Student: The target is the YcfA-like protein from Moorella thermoacetica: MSIFLVISGQEVVRALQKGGFVKVSQKGSHVKLRKSEENIRTVIVPLHEELAPGTLKSILRQSGLTVKELKNLLNC

The starting binder is this nanobody: QLQLVESGGGLVQAGGSMRLSCAASRNIIDYSFGWHRQAPGKQRELVAKIGLVRAKYADSVKGRFTISRDNTKNTVYLQMNSLKVEDTAVYYCAALNLLTLNLYWGQGTQVTVSS

Predicted starting complex, target first:
Amino acid sequence: MSIFLVISGQEVVRALQKGGFVKVSQKGSHVKLRKSEENIRTVIVPLHEELAPGTLKSILRQSGLTVKELKNLLNC
Amino acid sequence: QLQLVESGGGLVQAGGSMRLSCAASRNIIDYSFGWHRQAPGKQRELVAKIGLVRAKYADSVKGRFTISRDNTKNTVYLQMNSLKVEDTAVYYCAALNLLTLNLYWGQGTQVTVSS
């Protein structure tokens, strides 16, 4: 359990899809998503009920999303 | 460096209510927050945490305490209702920077619940 995160892998997957990412595969409890705009971006999201902070940091880096952008996608 | 200052603690009778505030020295959009408490002779324990959109609570306070955040005021709150003597502790605000993973603590505020 992460000390301060209250976000699940599935919530992140849904937010990424609203941001234009498409599921391309799933290997066990890990979902791979891809978005093609200027560059191809690939993001791996573990489907844990509560993501660790390091995992979320990695997802932000891979997706190119800011925290504000992720927050907005979680709310829509 | 983020500074956190808790306020709102004090003496309250059992059954009463109290609201704690945690004022941050800068914009909090990139942070998640927790309230912890430490009673005399006990280890510090997580009471409530809030991420970007959702909150979670320790079982001992569920239904009585509410954590909230106001990003426009750079402040996090803990509303404590139906207080019990066992809620007596020093309450600490903590913040986690989601980009750097640095953890910051306030100095704490005393809450004393008398019977």
């Amino acid at each position: 359990m992460s000390i301060f995160l209250v976000i699940s892998g599935q919530e992140v997957v849904r937010a990424l899809q609203k941001g234009g990412f498409v599921k391309v595969s799933q290997k066990g409890s890990h979902v791979k998503l891809r978005k093609s705009e200027e560059n191809i971006r690939t993001v791996i999201v573990p489907l844990h009920e509560e993501l660790a902070p390091g995992t979320l940091k990695s997802i932000l880096r891979q997706s190119g999303l800011t925290v504000k952008e992720l927050k907005n996608l979680l709310n829509c | 460096q983020l500074q956190l200052v808790e306020s709102g603690g004090g003496l309250v009778q059992a059954g009463g209510s109290m609201r704690l505030s945690c004022a941050a020295s800068r914009n909090i959009i990139d942070y998640s927050f927790g309230w912890h408490r430490q009673a005399p002779g006990k280890q510090r324990e997580l009471v409530a945490k809030i991420g970007l959109v959702r909150a979670k609570y320790a079982d001992s306070v569920k239904g009585r305490f509410t954590i909230s955040r106001d990003n426009t005021k750079n402040t996090v709150y803990l509303q404590m209702n139906s207080l019990k003597v066992e809620d007596t502790a020093v309450y600490y605000c903590a913040a986690l920077n989601l980009l750097t993973l640095n953890l910051y603590w306030g100095q704490g505020t005393q809450v004393t619940v008398s019977s």

Where do they meet?

Tutor: Numbering each chain sequentially, the site spans the target's N-terminal loop, including Phe4 and Val6, and helices bearing Pro53, Lys57, Val67 and Leu74. Leucines from the binder's CDR2 and CDR3 cover the helices. Binder Arg54 forms a salt bridge with target Glu11, and binder Lys49 and Lys56 pair with target Glu50. These structures are computed, so every binding effect is a prediction rather than a measurement.

Student: What is your best estimate: does V53I+L96E strengthen, weaken or preserve binding?

Tutor: Weakens it greatly, by this estimate. Binder Val53 only grazes target Leu74 and Asn75, while binder Leu96 rests on target Phe4 and Pro53. The new design has no reliable pose. A charge beside those nonpolar rings may be costly, but neither replacement is tested alone.

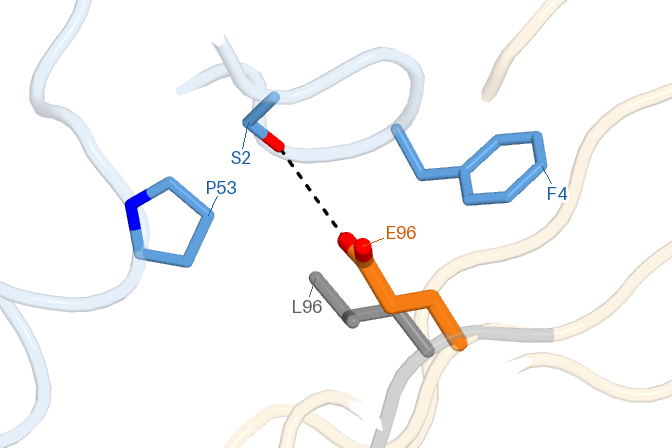
L96E is shown near target Ser2, Phe4 and Pro53, with the old side chain gray, the new one orange and target residues blue. These views use one predicted model apiece and draw its polar contacts as dashes; the text follows the consensus of the predictions, so the two can differ.

Student: Before I order A94L, does it hurt binding?

Tutor: Yes, predicted binding suffers. Binder Ala94 lies against target Phe4, and with leucine the binder's placement becomes uncertain. There may be too little room for a larger side chain.

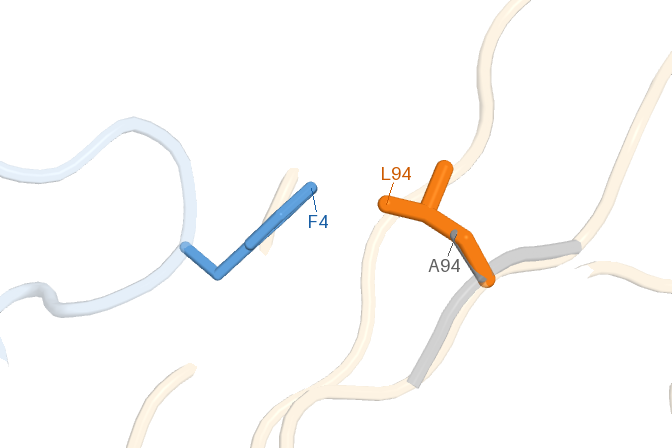
A94L is shown beside target Phe4.

Student: Is I29L likely to reinforce the interaction?

Tutor: No, it is predicted to undermine it. In CDR1, Ile29 lies along target Lys68 and Lys71, whereas leucine merely brushes target Val67. The two are the same size, so branching probably matters.

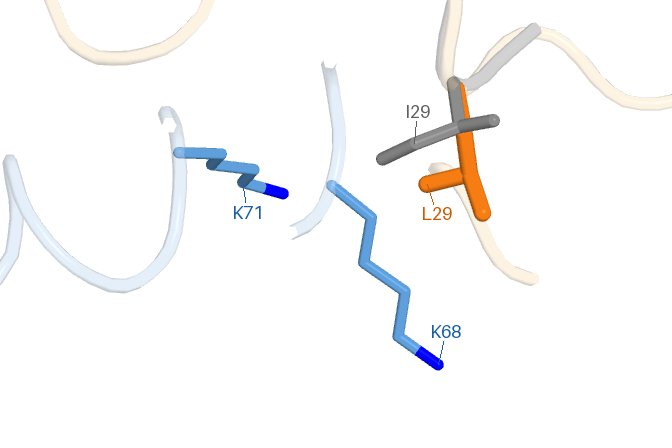
I29L is shown with target Lys68 and Lys71.

Student: Is L99D a gain-of-affinity replacement?

Tutor: No, predicted affinity falls sharply. Binder Leu99 touches target Val67 and hydrogen-bonds through its backbone to target Lys57. Aspartate yields no dependable pose, perhaps because a short, charged side chain suits that valine poorly.

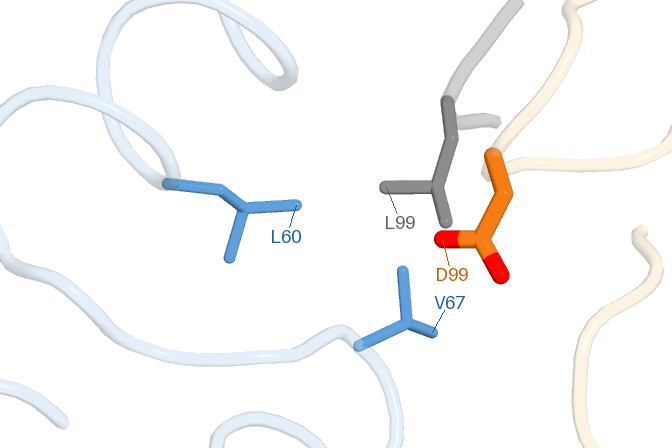
L99D is shown with target Leu60 and Val67.

Student: Would you estimate that Y57M strengthens, weakens or preserves binding?

Tutor: Strengthens, by this estimate, making this design the current lead. Neither residue at this CDR2 position steadily touches the target, and binder Lys49 loses its packing against target Phe4. The contacts don't explain the gain.

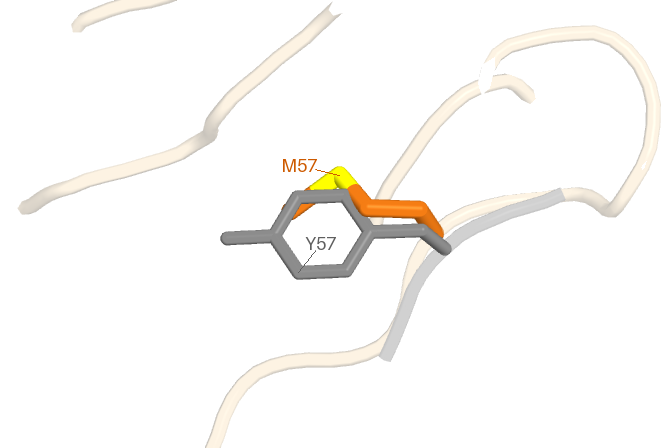
Y57M is shown with no target residue close enough to draw.

Student: Before N102R goes on the order sheet, does it hurt binding?

Tutor: No, it is predicted to help, and joins Y57M in the current lead. Neither asparagine nor arginine holds a target contact here in CDR3, but binder His36, Lys49 and Ala94 gain contact with target Phe4. The benefit may be indirect.

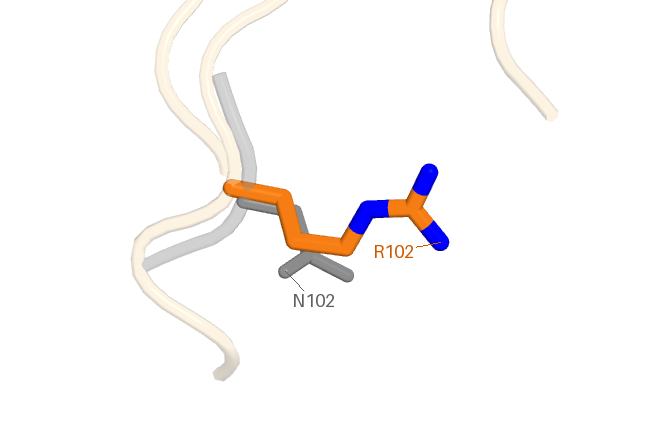
N102R is shown with no target residue within drawing range.

Student: Is the interaction likely to be reinforced by V53T?

Tutor: No, likely undermined, according to the prediction. Binder Val53 now touches target Leu74, as does threonine, and binder Lys49 gains contact with target Ser2. Threonine keeps the shape but trades a methyl for a hydroxyl, probably a poorer neighbor for leucine.

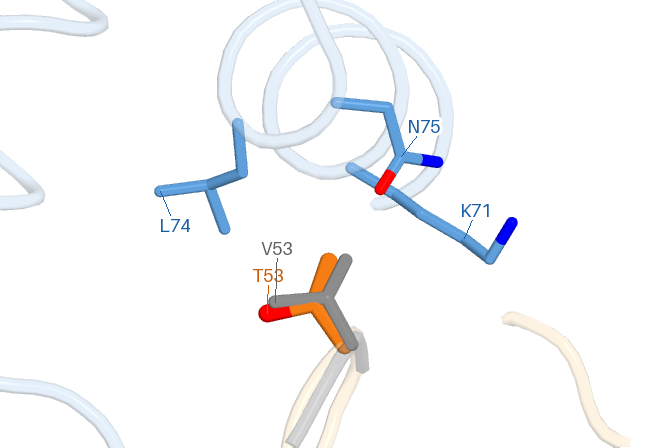
V53T is shown with target Lys71, Leu74 and Asn75.

Student: Does L96I+L103W bring a gain in affinity?

Tutor: Yes, predicted affinity improves, and both enter the current lead. Binder Ile96 keeps target Pro53 but releases Phe4, while binder Trp103 loses leucine's Phe4 contact and has no steady partner. Binder Ser32, His36 and Lys49 also stop packing against Phe4.

In exchange, Lys49 hydrogen-bonds to that residue's backbone, binder Ala58 reaches target Met1, and binder Leu98 meets target Leu5. The target's N-terminal loop seems to settle differently, though neither replacement can be credited alone.

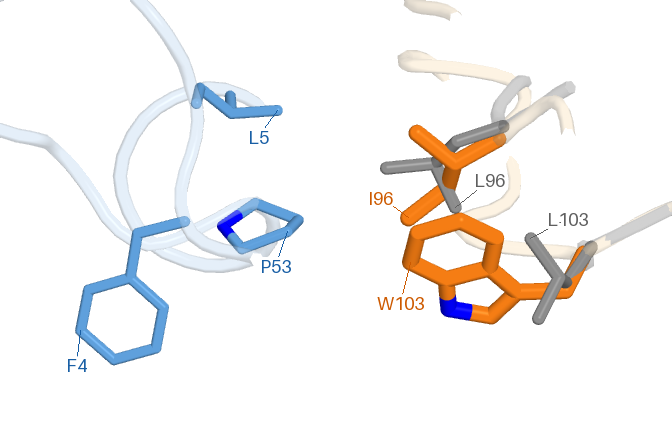
L96I+L103W is shown with target Phe4, Leu5 and Pro53.

Student: What is your estimate for L101E: does it strengthen, weaken or preserve binding?

Tutor: Roughly preserves it, by this estimate, so the current lead stays. Like binder Leu101, glutamate lies against target Pro53, Gly54 and Lys57. It adds a hydrogen bond to the Gly54 backbone, while binder Leu99 loses its bond to Lys57. These changes may cancel.

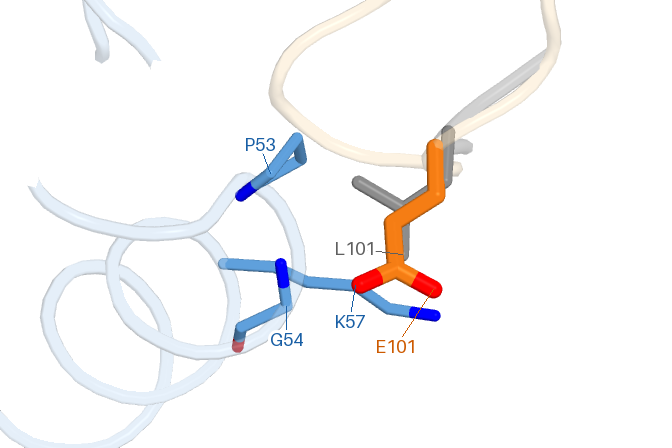
L101E is shown with target Pro53, Gly54 and Lys57.

Student: Before I order K49L+L101Y, does it hurt binding?

Tutor: Yes, predicted binding suffers badly, and no trustworthy pose emerges. Binder Lys49 touches target Met1 and Val6, bonds to the backbone of Ser2 and Phe4, and pairs with Glu50. Leucine cannot supply those polar links. However, tyrosine could also disturb binder position 101's fit against target Pro53, Gly54 and Lys57.

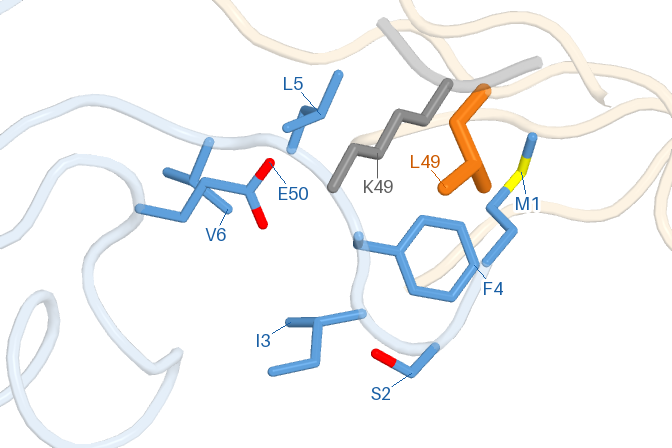
K49L is shown with target Met1 through Val6 and Glu50.

Student: Is R54K likely to reinforce the interaction?

Tutor: No, it is predicted to undermine it severely. Lysine keeps binder Arg54's contact with target Val6 and salt bridge to Glu11, but no longer packs against that glutamate. Binder Leu52 also loses target Leu70 and Leu74. Charge alone seems insufficient; arginine's longer reach and flat tip may help seat CDR2.

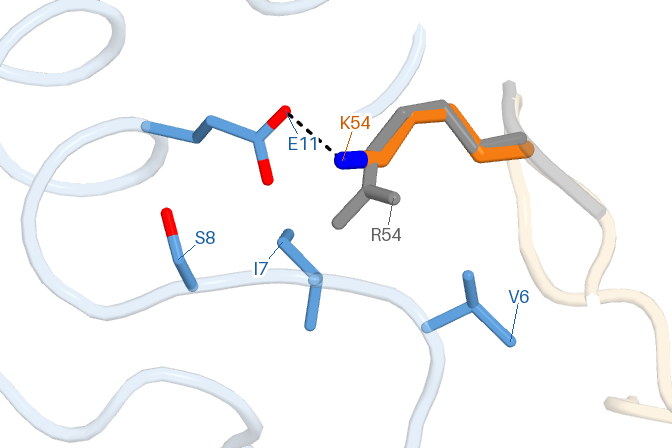
R54K is shown with target Val6, Ile7, Ser8 and Glu11.

Student: Is K49I a gain-of-affinity replacement?

Tutor: No, computed affinity drops steeply. Isoleucine touches target Ile3, Phe4 and Val6, but lacks lysine's hydrogen bonds and its bridge to target Glu50. Binder Arg54 gains a bond to target Val6's backbone yet loses packing against Glu11, and binder Leu52 loses target Leu70 and Lys71. Nonpolar contact apparently cannot replace lysine's polar network.

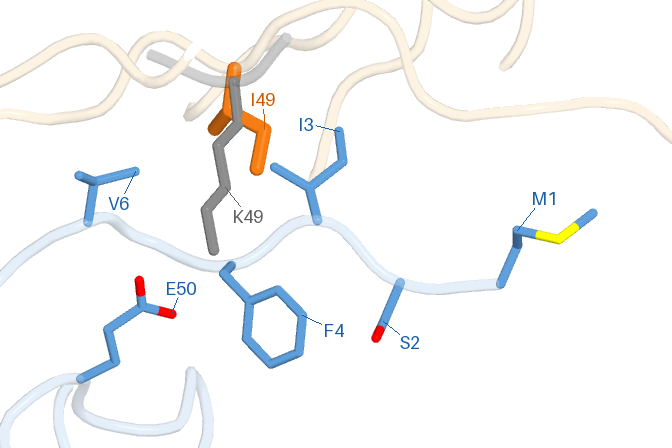
K49I is shown with target Ile3, Phe4, Val6 and Glu50.

Student: By your estimate, does L99W strengthen, weaken or preserve binding?

Tutor: Weakens it greatly, by this estimate. Binder Leu99 engages target Lys57 and Val67, while the tryptophan design cannot be placed reliably. Since aspartate also fares badly, this spot seems to need a moderately sized nonpolar residue.

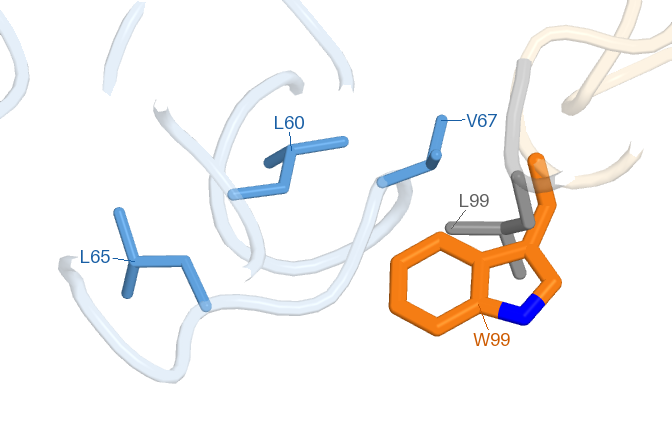
L99W is shown with target Leu60, Leu65 and Val67.

Student: Before I put R54G+L101Y on the order sheet, does it hurt binding?

Tutor: Yes, modeled binding suffers heavily, leaving the pose unresolved. Glycine removes the binder side chain that meets target Val6 and Glu11, while tyrosine adds bulk near target Pro53. Given R54K, losing arginine could be enough, and tyrosine's own effect remains unknown.

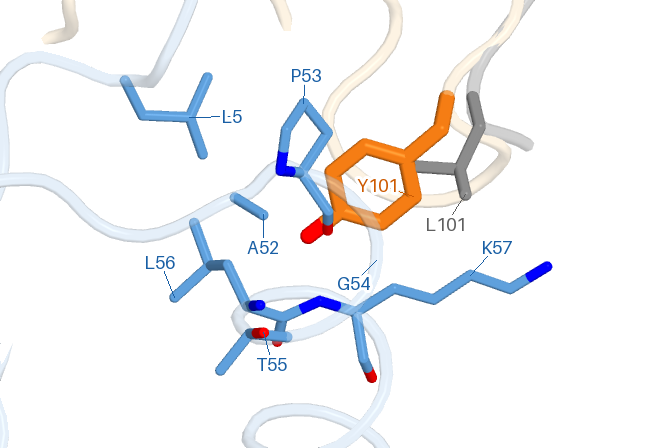
L101Y is laid onto the earlier design's pose near target Pro53, Gly54 and Lys57.

Student: Is the interaction likely to be reinforced by I29Y+L52I?

Tutor: No, expect it to be strongly undermined. Binder Ile29 rests on target Lys68 and Lys71, and binder Leu52 nestles among target Val67, Leu70, Lys71 and Leu74. No convincing pose remains. A bulky ring or a shifted branch could each spoil the fit along this helix.

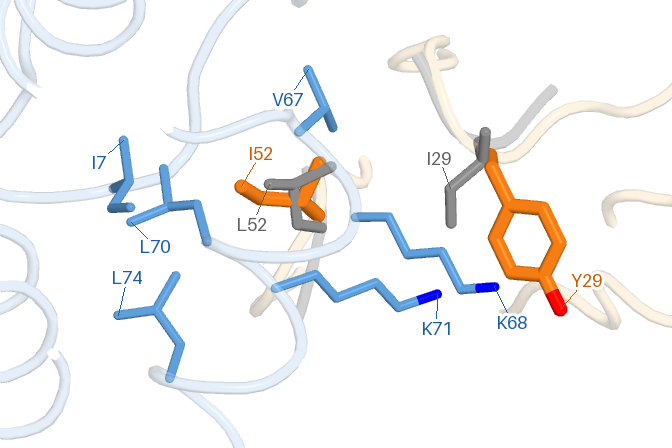
I29Y+L52I is shown with target Val67, Lys68, Leu70, Lys71 and Leu74.

Student: Does D30S+R54S bring a gain in affinity?

Tutor: No, predicted affinity is far lower. Binder Asp30 touches target Val67, and binder Arg54 holds target Val6 and Glu11; with the serines, the pose is uncertain. Losing the salt bridge is a plausible cause, though D30S may contribute.

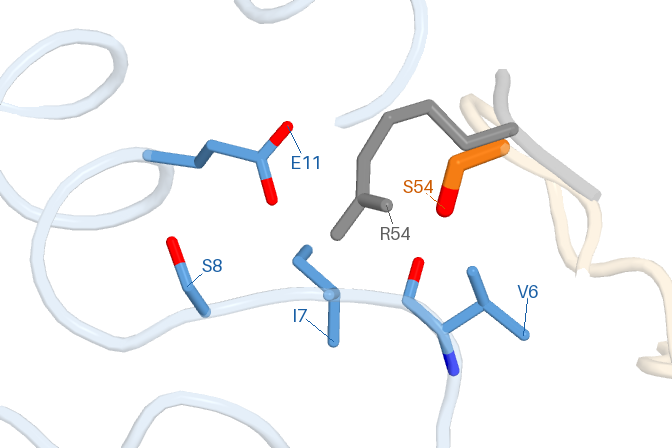
R54S is laid onto the earlier design's pose near target Val6, Ile7, Ser8 and Glu11.

Student: Which design comes out best overall?

Tutor: The one carrying Y57M+L96I+N102R+L103W, predicted to bind far better than the start: QLQLVESGGGLVQAGGSMRLSCAASRNIIDYSFGWHRQAPGKQRELVAKIGLVRAKMADSVKGRFTISRDNTKNTVYLQMNSLKVEDTAVYYCAAINLLTLRWYWGQGTQVTVSS

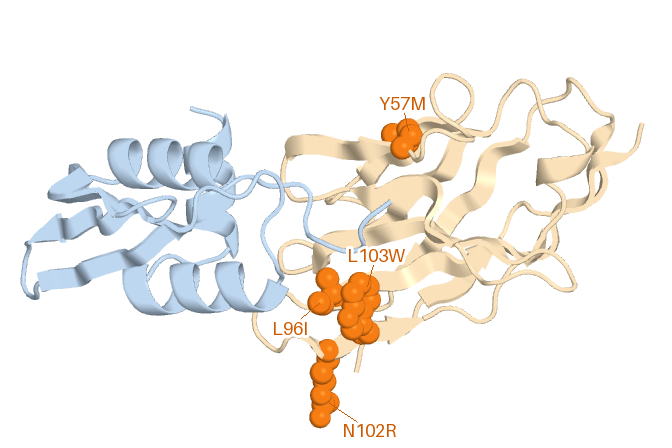
The final complex is shown with the target pale blue, the binder pale orange and side chains that differ from the start as orange spheres.

Student: What does this target want from a binder?

Tutor: The predictions favor specific positive side chains in CDR2: Arg54 for target Glu11, and Lys49 for target Glu50 and the N-terminal backbone, with binder Lys56 sharing Glu50. Against the helices, they favor well-fitted aliphatic residues at binder Ile29, Leu52, Val53, Ile96, Leu98 and Leu99, while position 101 tolerates glutamate. They also favor binder Met57, Arg102 and, together with Ile96, Trp103, although those three lack steady target contacts.

They argue against making binder position 49 nonpolar, replacing Arg54 even with lysine, putting charge or a large ring at 99, adding a hydroxyl at 53, or placing leucine at 29 or 94. Shape appears to count alongside charge and hydrophobicity.